The target is the ThiamineS protein from Actinomycetes.

Target sequence: MAVTVYIPGALRNEAEGAKSLDVEVDANATLGAVLDTVASRHPRLGRRVRDERGQVRRYVNVFIGDDECRTLSGVDTKVPDGTEVRILPSVAGG

Starting nanobody, numbered sequentially along the chain: QVQLQESGGGLVQPGGSLRLSCAASGSIDDVNAIGWYRQAPGKQREPVAISAIGGYIQYAEPVKGRFTISRDNAQNKVYLQMNSLKPEDTAVYYCWLDDKETLEESWGQGTQVTVSS

Predicted structure:
């Protein structure tokens, strides 16, 4: 299935200017699998989104549809078919 | 491209309140996020309050419990109610949004908030 990943303006330099990415993943893929594909294509963006333990960093929020991923199962959350993933800035102090 | 204009800044004593308003030139229904940043002299611009899709609201730790973001989508406005103001809240406050359809962010020109005796 294809998942659209929206990239916030502050991180677009890490994705060679891309505003969004279309990511191909297996059916029933997790958010982690989606972000793995993002990181394989744009390693600098990947490092800005997740720490070395694979968890989403505090200074970004990653949304699966309308839900911020930490309110679900984090990177283990399955991404439903037809859902958009959005990387948005967080107000956490870094 | 949506244009943003802030208002409501000014000089206030410590402990006082201000309400910032941001008028958008177009609809704010279709935004990934909208909110407020601030920049104190000699510091980097930092986020203060963000209202995101799904009703998700987040505040920077120094302002939690004192500031409240709200929006009026019918009038294309977003507000920042600032209570219990402290000298460290002195900054230029910027309205910001991330447009879902154009994938462009927009910034206002800023409004000065000064908290001083």
């Amino acid at each position: 299935m294809a998942v659209t990943v929206y990239i916030p303006g502050a991180l677009r330099n890490e994705a060679e200017g891309a505003k969004s990415l279309d990511v191909e993943v297996d059916a029933n893929a997790t958010l982690g699998a989606v972000l793995d594909t993002v990181a394989s294509r744009h390693p600098r963006l990947g490092r800005r989104v997740r720490d070395e333990r694979g968890q989403v960093r505090r200074y970004v929020n990653v949304f699966i549809g309308d839900d911020e991923c930490r309110t679900l199962s984090g990177v283990d959350t399955k991404v439903p078919d037809g859902t958009e993933v959005r990387i948005l800035p967080s107000v956490a102090g870094g | 491209q949506v244009q943003l204009q802030e208002s409501g800044g000014g000089l206030v004593q410590p402990g006082g309140s201000l309400r910032l308003s941001c008028a958008a030139s177009g609809s704010i229904d279709d935004v990934n996020a909208i909110g407020w940043y601030r920049q104190a002299p000699g510091k980097q611009r930092e986020p203060v309050a963000i209202s995101a899709i799904g009703g998700y609201i987040q505040y920077a730790e120094p302002v939690k419990g004192r500031f409240t973001i709200s929006r009026d989508n019918a009038q294309n406005k977003v507000y920042l109610q600032m209570n219990s103001l402290k000298p460290e809240d002195t900054a230029v406050y910027y309205c910001w949004l991330d447009d879902k359809e154009t994938l462009e962010e927009s910034w206002g020109q800023g409004t000065q908030v000064t908290v001083s005796s």

All structures and binding outcomes here are computed predictions, not measurements.

N32T, in CDR1, gives a poorer predicted binder than the starting design. Asn32 hydrogen-bonds to the target's Arg86 and rests against its Leu88, whereas the threonine variant has no reliable pose. Threonine branches close to the backbone and may not reach the arginine as the amide does.

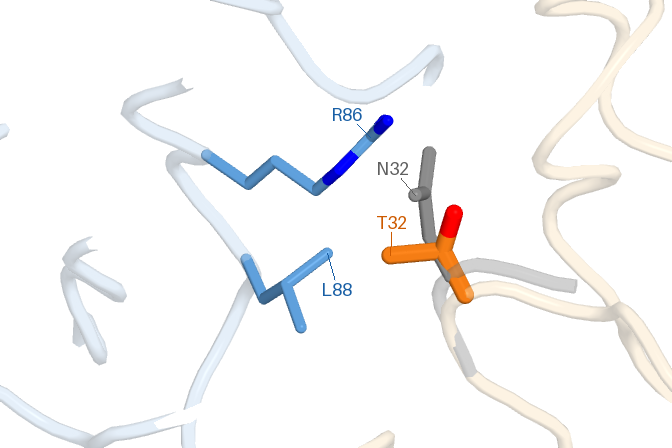
N32T beside target Arg86 and Leu88, with the old side chain gray, the new one orange and target residues blue. Dashes in these pictures mark polar contacts in a single prediction; the discussion ignores those that don't recur across predictions.

With K100R in CDR3, predicted binding is about the same. Lys100 sits near another positive charge, the target's Arg86. Arginine adds packing on that residue and a salt bridge to target Glu84, but the like charges remain close, which may offset the gain. The starting sequence stays as the working design.

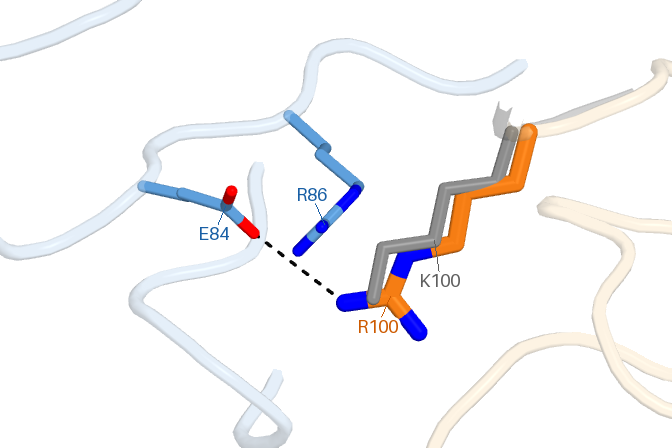
K100R with target Glu84 and Arg86.

The CDR2 replacement Y56D makes a poorer predicted binder. Tyr56 lies against the target's Asn61, Phe63 and Glu68, and with aspartate no convincing complex emerges. A short acid probably covers the phenylalanine badly and may also repel Glu68.

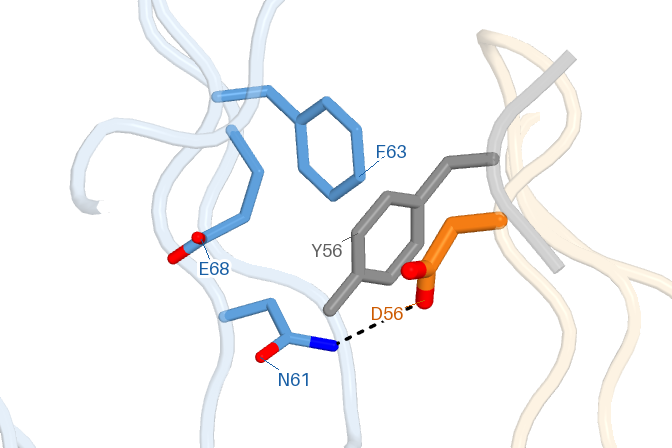
Y56D with target Asn61, Phe63 and Glu68.

Combining Q58E in CDR2 with E104R in CDR3 yields a poorer predicted binder. Gln58 hydrogen-bonds to the target's Asn61, Ser90 and Val91 backbone, while Glu104 forms a salt bridge with its Lys19. The variant's placement is uncertain. Reversing the charge opposite Lys19 is a plausible cause, though the two replacements can't be separated.

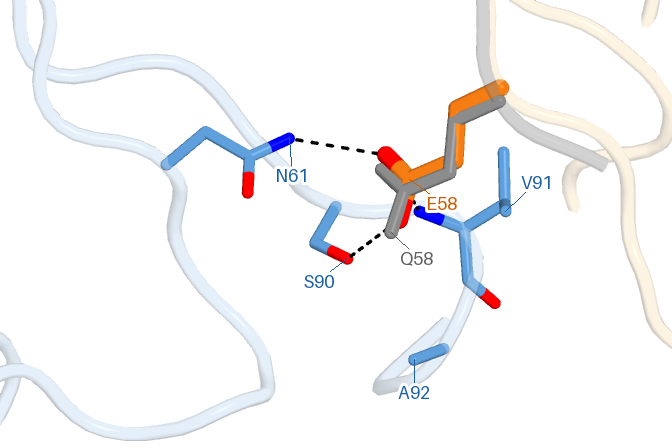
Q58E with target Asn61, Ser90, Val91 and Ala92.

N32D is a poorer predicted binder, again without a dependable pose. Aspartate has nearly asparagine's shape and might be expected to pair with the target's Arg86, so the original contacts don't explain this. Together with the threonine result, it suggests a preference for the neutral amide.

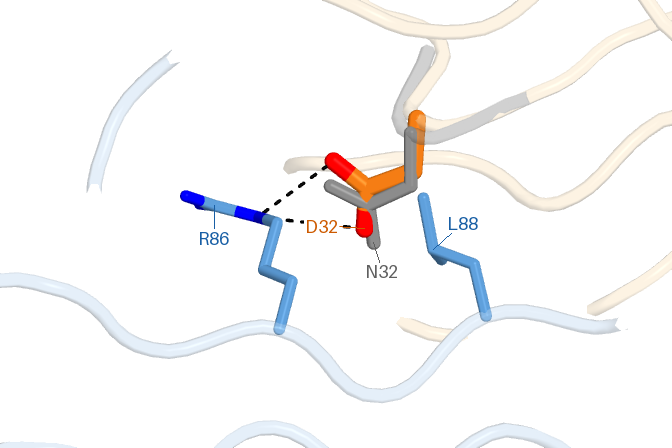
N32D with target Arg86 and Leu88.

G54R in CDR2 plus L103Y in CDR3 produces a poorer predicted binder. Gly54 only grazes the target's Asp66; Leu103 lies on its Tyr6 and Lys19 and makes a backbone hydrogen bond to its Arg12. Both replacements add bulk, and either could be why the model can't settle on a pose.

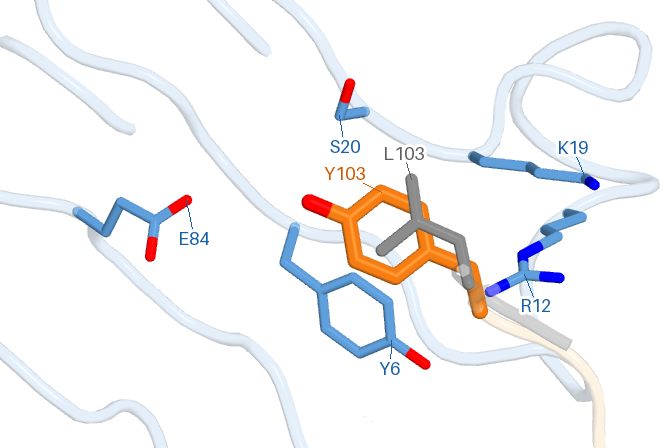
L103Y with target Tyr6, Arg12, Lys19, Ser20 and Glu84.

Y56I gives a better predicted binder and becomes the working design. Isoleucine keeps the packing on target Asn61 and Phe63 but leaves Glu68. Nearby, the nanobody's Ala33, Ile50 and Ile53 pick up target Pro89, Ser90 and Leu88, respectively, while Asn32 loses both its contacts and Ala52 comes off Phe63. A compact hydrophobic side chain may cover the phenylalanine while letting the neighbours settle differently.

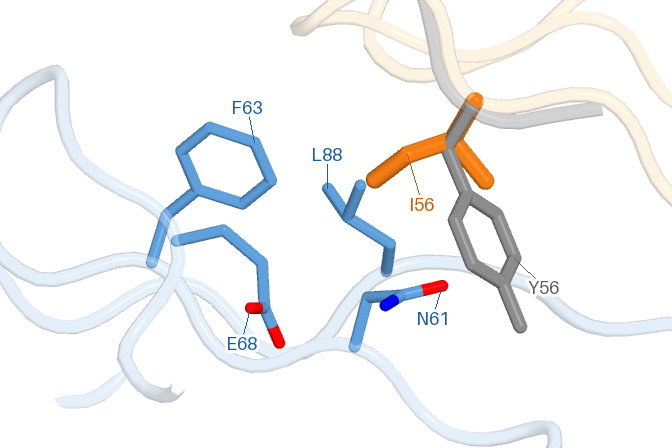
Y56I with target Asn61, Phe63, Glu68 and Leu88, the old binder laid onto the new pose.

Adding A52Y in CDR2 makes a far better predicted binder, and it is carried forward. Ala52 hardly reaches the target's Leu88. Tyrosine packs against both Leu88 and Phe63, and hydrogen-bonds to Asn61 and the Pro89 backbone. It appears to fill unused space, with a ring for the hydrophobic surface and a hydroxyl for the polar groups beside it.

The pose shifts as well. The nanobody's Asn32 recovers target Arg86 and Leu88, and Ile56 reaches target Glu68, while the contacts just gained by Ala33, Ile50 and Ile53 disappear.

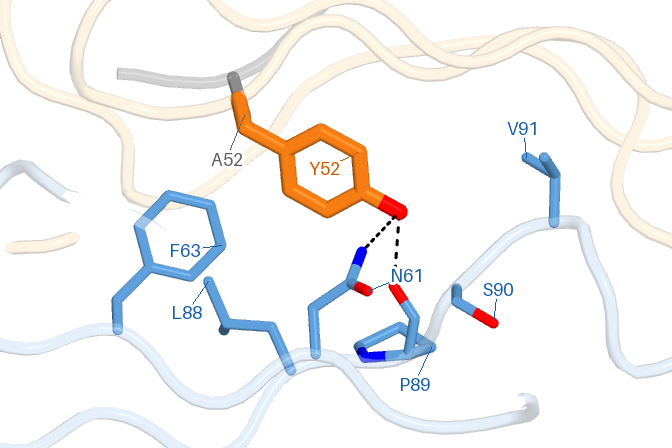
A52Y with target Asn61, Phe63 and Leu88 through Val91, the old binder laid onto the new pose.

The variant carrying Y52T and L103E is a much poorer predicted binder. Thr52 still touches target Phe63 but gives up Leu88 and both of tyrosine's hydrogen bonds. Glu103 keeps leucine's contacts, although it comes near the like charge of target Glu84. The lost tyrosine interactions look like the larger cost, but neither replacement is tested alone.

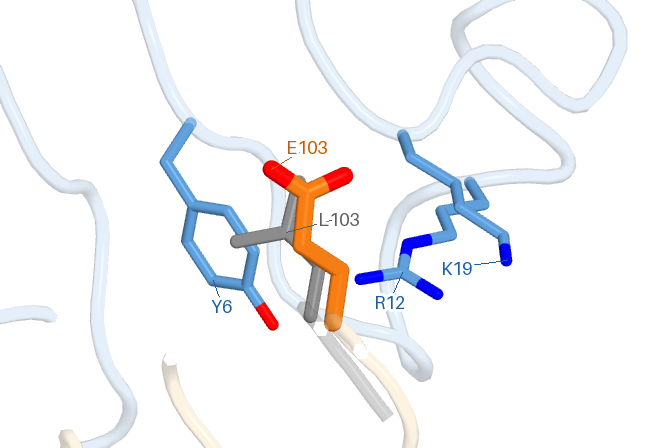
L103E with target Tyr6, Arg12 and Lys19.

Predicted binding is far poorer with I50F and G54V, both in CDR2. Phe50 adds target Pro89 to the Val91 contact that isoleucine makes, Val54 presses on target Asp66, and Gln58 gains a hydrogen bond to target Ser90. However, Ile53 loses target Phe63 and Ile56 loses target Glu68. The extra bulk may push the loop out of position.

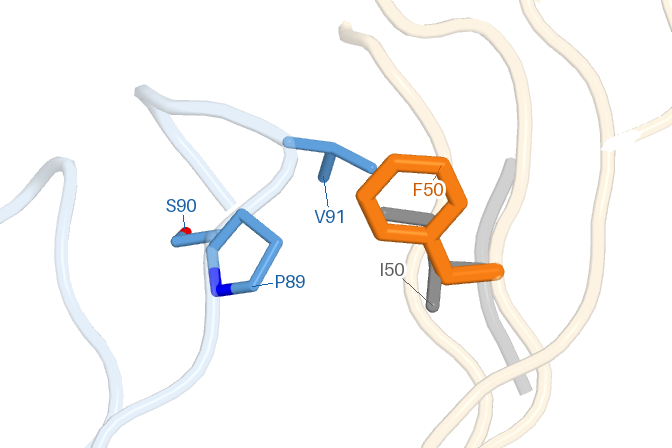
I50F with target Pro89, Ser90 and Val91.

Y52W together with T102Q in CDR3 also gives a much poorer predicted binder, with no trustworthy pose. Thr102 only brushes the target's Lys19, so suspicion falls mainly on position 52. Tryptophan is larger than tyrosine and lacks its hydroxyl, so it may be unable to reproduce the bonds to target Asn61 and Pro89.

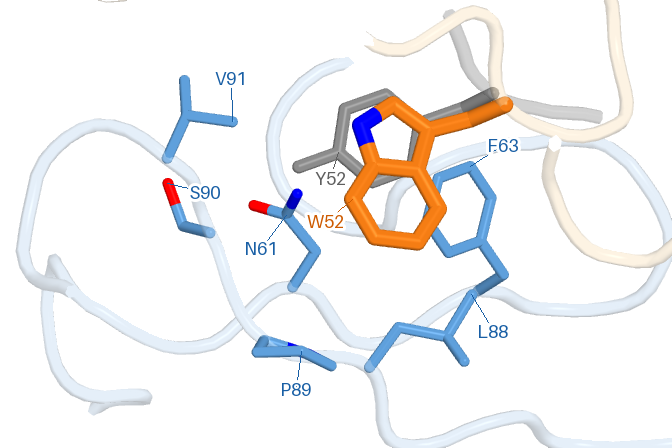
Y52W with target Asn61, Phe63 and Leu88 through Val91.

Pairing G54K with I56N results in a poorer predicted binder. Lys54 packs against target Asp66 without forming a salt bridge. Asn56 keeps target Phe63 but drops Glu68, and Ile53 slips off Phe63. Either the loss of glycine or a more polar residue at 56 could weaken this hydrophobic patch.

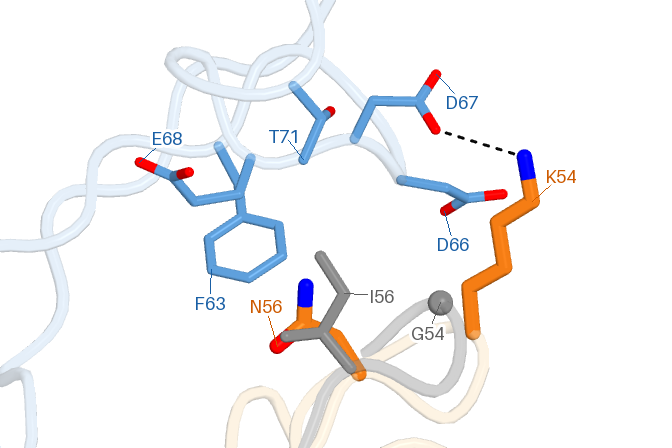
I56N and G54K with target Phe63, Asp66, Asp67, Glu68 and Thr71.

G54L on its own is a far poorer predicted binder. Leucine contacts target Asp66 and Gln58 gains the bond to target Ser90, but Ile53 and Ile56 lose target Phe63 and Glu68, respectively, just as in the Val54 variant. Ile53 thus leaves Phe63 with valine, lysine or leucine next door, suggesting that the loop needs glycine's small size or backbone freedom.

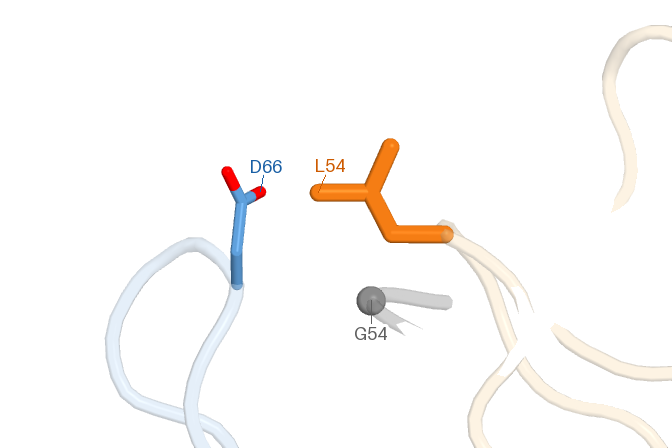
G54L with target Asp66.

I50S with E104Q leaves a much poorer predicted binder. Serine scarcely reaches target Val91, which isoleucine covers, and neutral glutamine gives up the salt bridge to target Lys19. Framework residue Pro47 gains a contact with target Gly94, apparently too little to make up for losses at two separate sites.

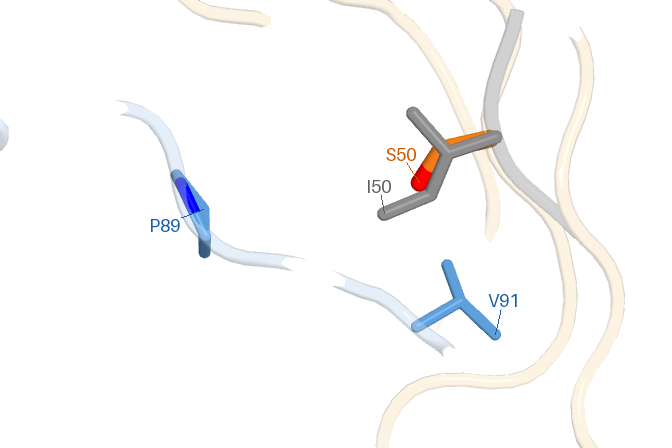
I50S with target Pro89 and Val91.

Q58E, this time with E104G, is a poorer predicted binder. Glu58 retains the hydrogen bond to target Asn61 and the packing on Val91, and adds a bond to the Val91 backbone. Gly104 loses the salt bridge to target Lys19 and merely skims Arg12. That loss is the more obvious explanation, though a cost from the new charge at 58 can't be excluded.

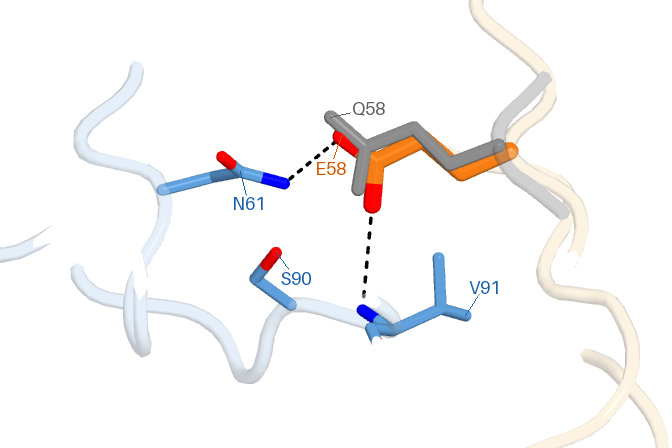
Q58E with target Asn61, Ser90 and Val91.

In CDR2, I53F makes a poorer predicted binder. Ile53 packs only on target Phe63, whereas phenylalanine also reaches Gly65, Asp66, Arg86 and Leu88. Meanwhile, Asp98 in CDR3 loses its hydrogen bond and packing with target Tyr6. The bigger ring seems to win local contact at the expense of the fit elsewhere.

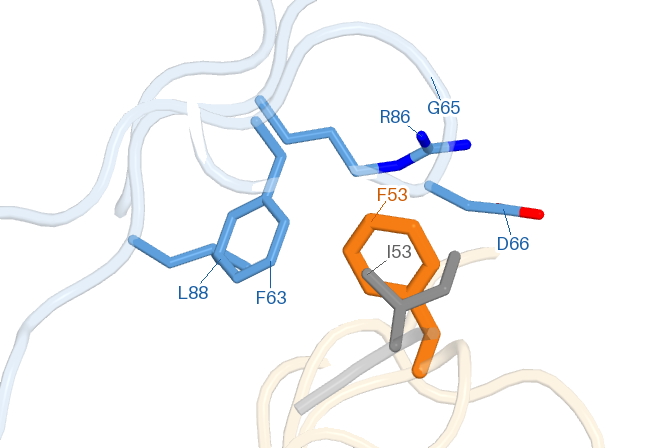
I53F with target Phe63, Gly65, Asp66, Arg86 and Leu88.

D98E is a far poorer predicted binder, and its position on the target is unresolved. The charge is unchanged and the side chain is just one methylene longer. Asp98's hydrogen bond and packing with target Tyr6 therefore probably depend on exact reach.

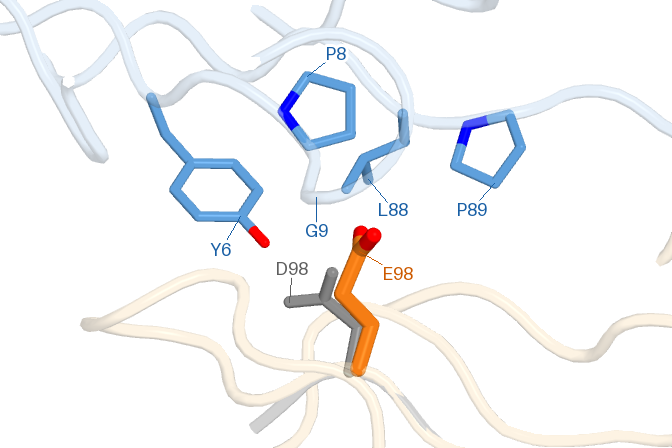
D98E with target Tyr6, Pro8, Gly9, Leu88 and Pro89, the variant laid onto the earlier design's pose.

With I50L and Y52N, the nanobody is a much poorer predicted binder and finds no credible pose. Leucine changes the shape of the side chain facing target Val91. Asparagine can hydrogen-bond but has no ring to span target Phe63 and Leu88, which is likely the greater disruption, although it isn't isolated here.

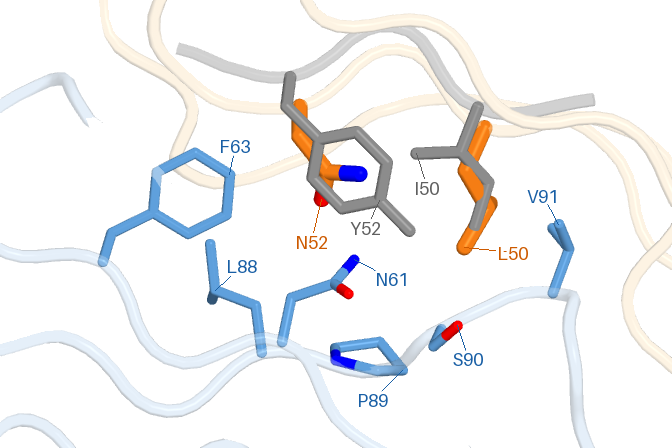
Y52N and I50L with target Asn61, Phe63 and Leu88 through Val91.

E101T and L103E, both in CDR3, give a better predicted binder and are kept. Position 101 has no lasting target contact before or after. Glu103, like leucine, packs on target Tyr6 and Lys19 and holds the backbone hydrogen bond to Arg12. The contacts don't explain the gain, and neither replacement can take the credit alone. The result does suggest that Y52T was the main problem when L103E appeared earlier.

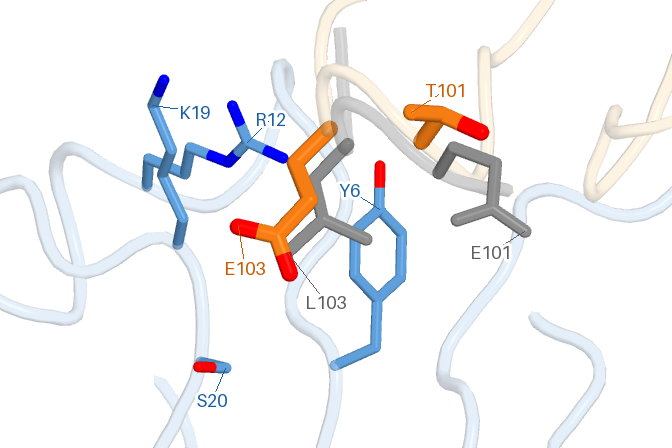
L103E and E101T with target Tyr6, Arg12, Lys19 and Ser20.

This variant, carrying A52Y, Y56I, E101T and L103E, is the best overall. It is a far better predicted binder than the start, with a confidently modelled interface.

Final sequence: QVQLQESGGGLVQPGGSLRLSCAASGSIDDVNAIGWYRQAPGKQREPVAISYIGGIIQYAEPVKGRFTISRDNAQNKVYLQMNSLKPEDTAVYYCWLDDKTTEEESWGQGTQVTVSS

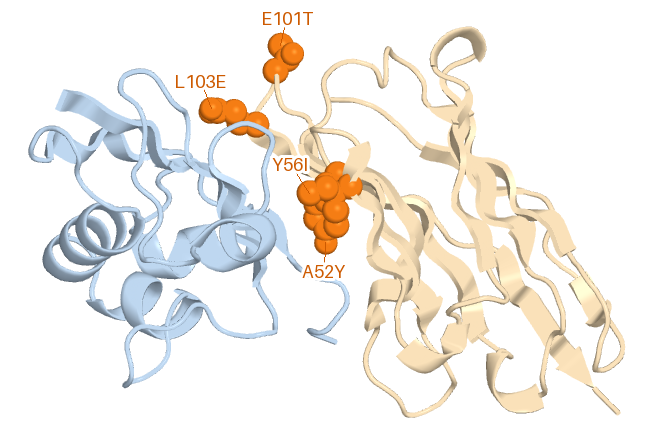
The whole final complex, with the target pale blue, the binder pale orange and side chains that differ from the start as orange spheres.

The predictions favor a binder that covers the target's Phe63 and Leu88 while satisfying the polar groups around them. Tyr52 does both, bonding to target Asn61 and the Pro89 backbone. Around it, they favor moderately sized hydrophobic side chains, with Ile53 and Ile56 on target Phe63 and Ile50 on target Val91, and a glycine at 54. Asn32 and Gln58 supply amides for target Arg86 and Asn61, while Trp96 and Pro47, never varied, rest on target Pro89 and Val91.

In CDR3, the preferred pattern is a short acid at 98 for target Tyr6 and, on evidence from paired replacements only, an acid at 104 for target Lys19. Position 103 accepts leucine or glutamate, with its backbone bonded to target Arg12, and the final design pairs Glu103 with Thr101.

The predictions argue against replacing Tyr52, adding bulk at 53 or 54, putting an acid at 56, lengthening Asp98, or swapping Asn32 for threonine or aspartate. Extra contacts at one position are a poor trade when they appear to pull other residues off the target.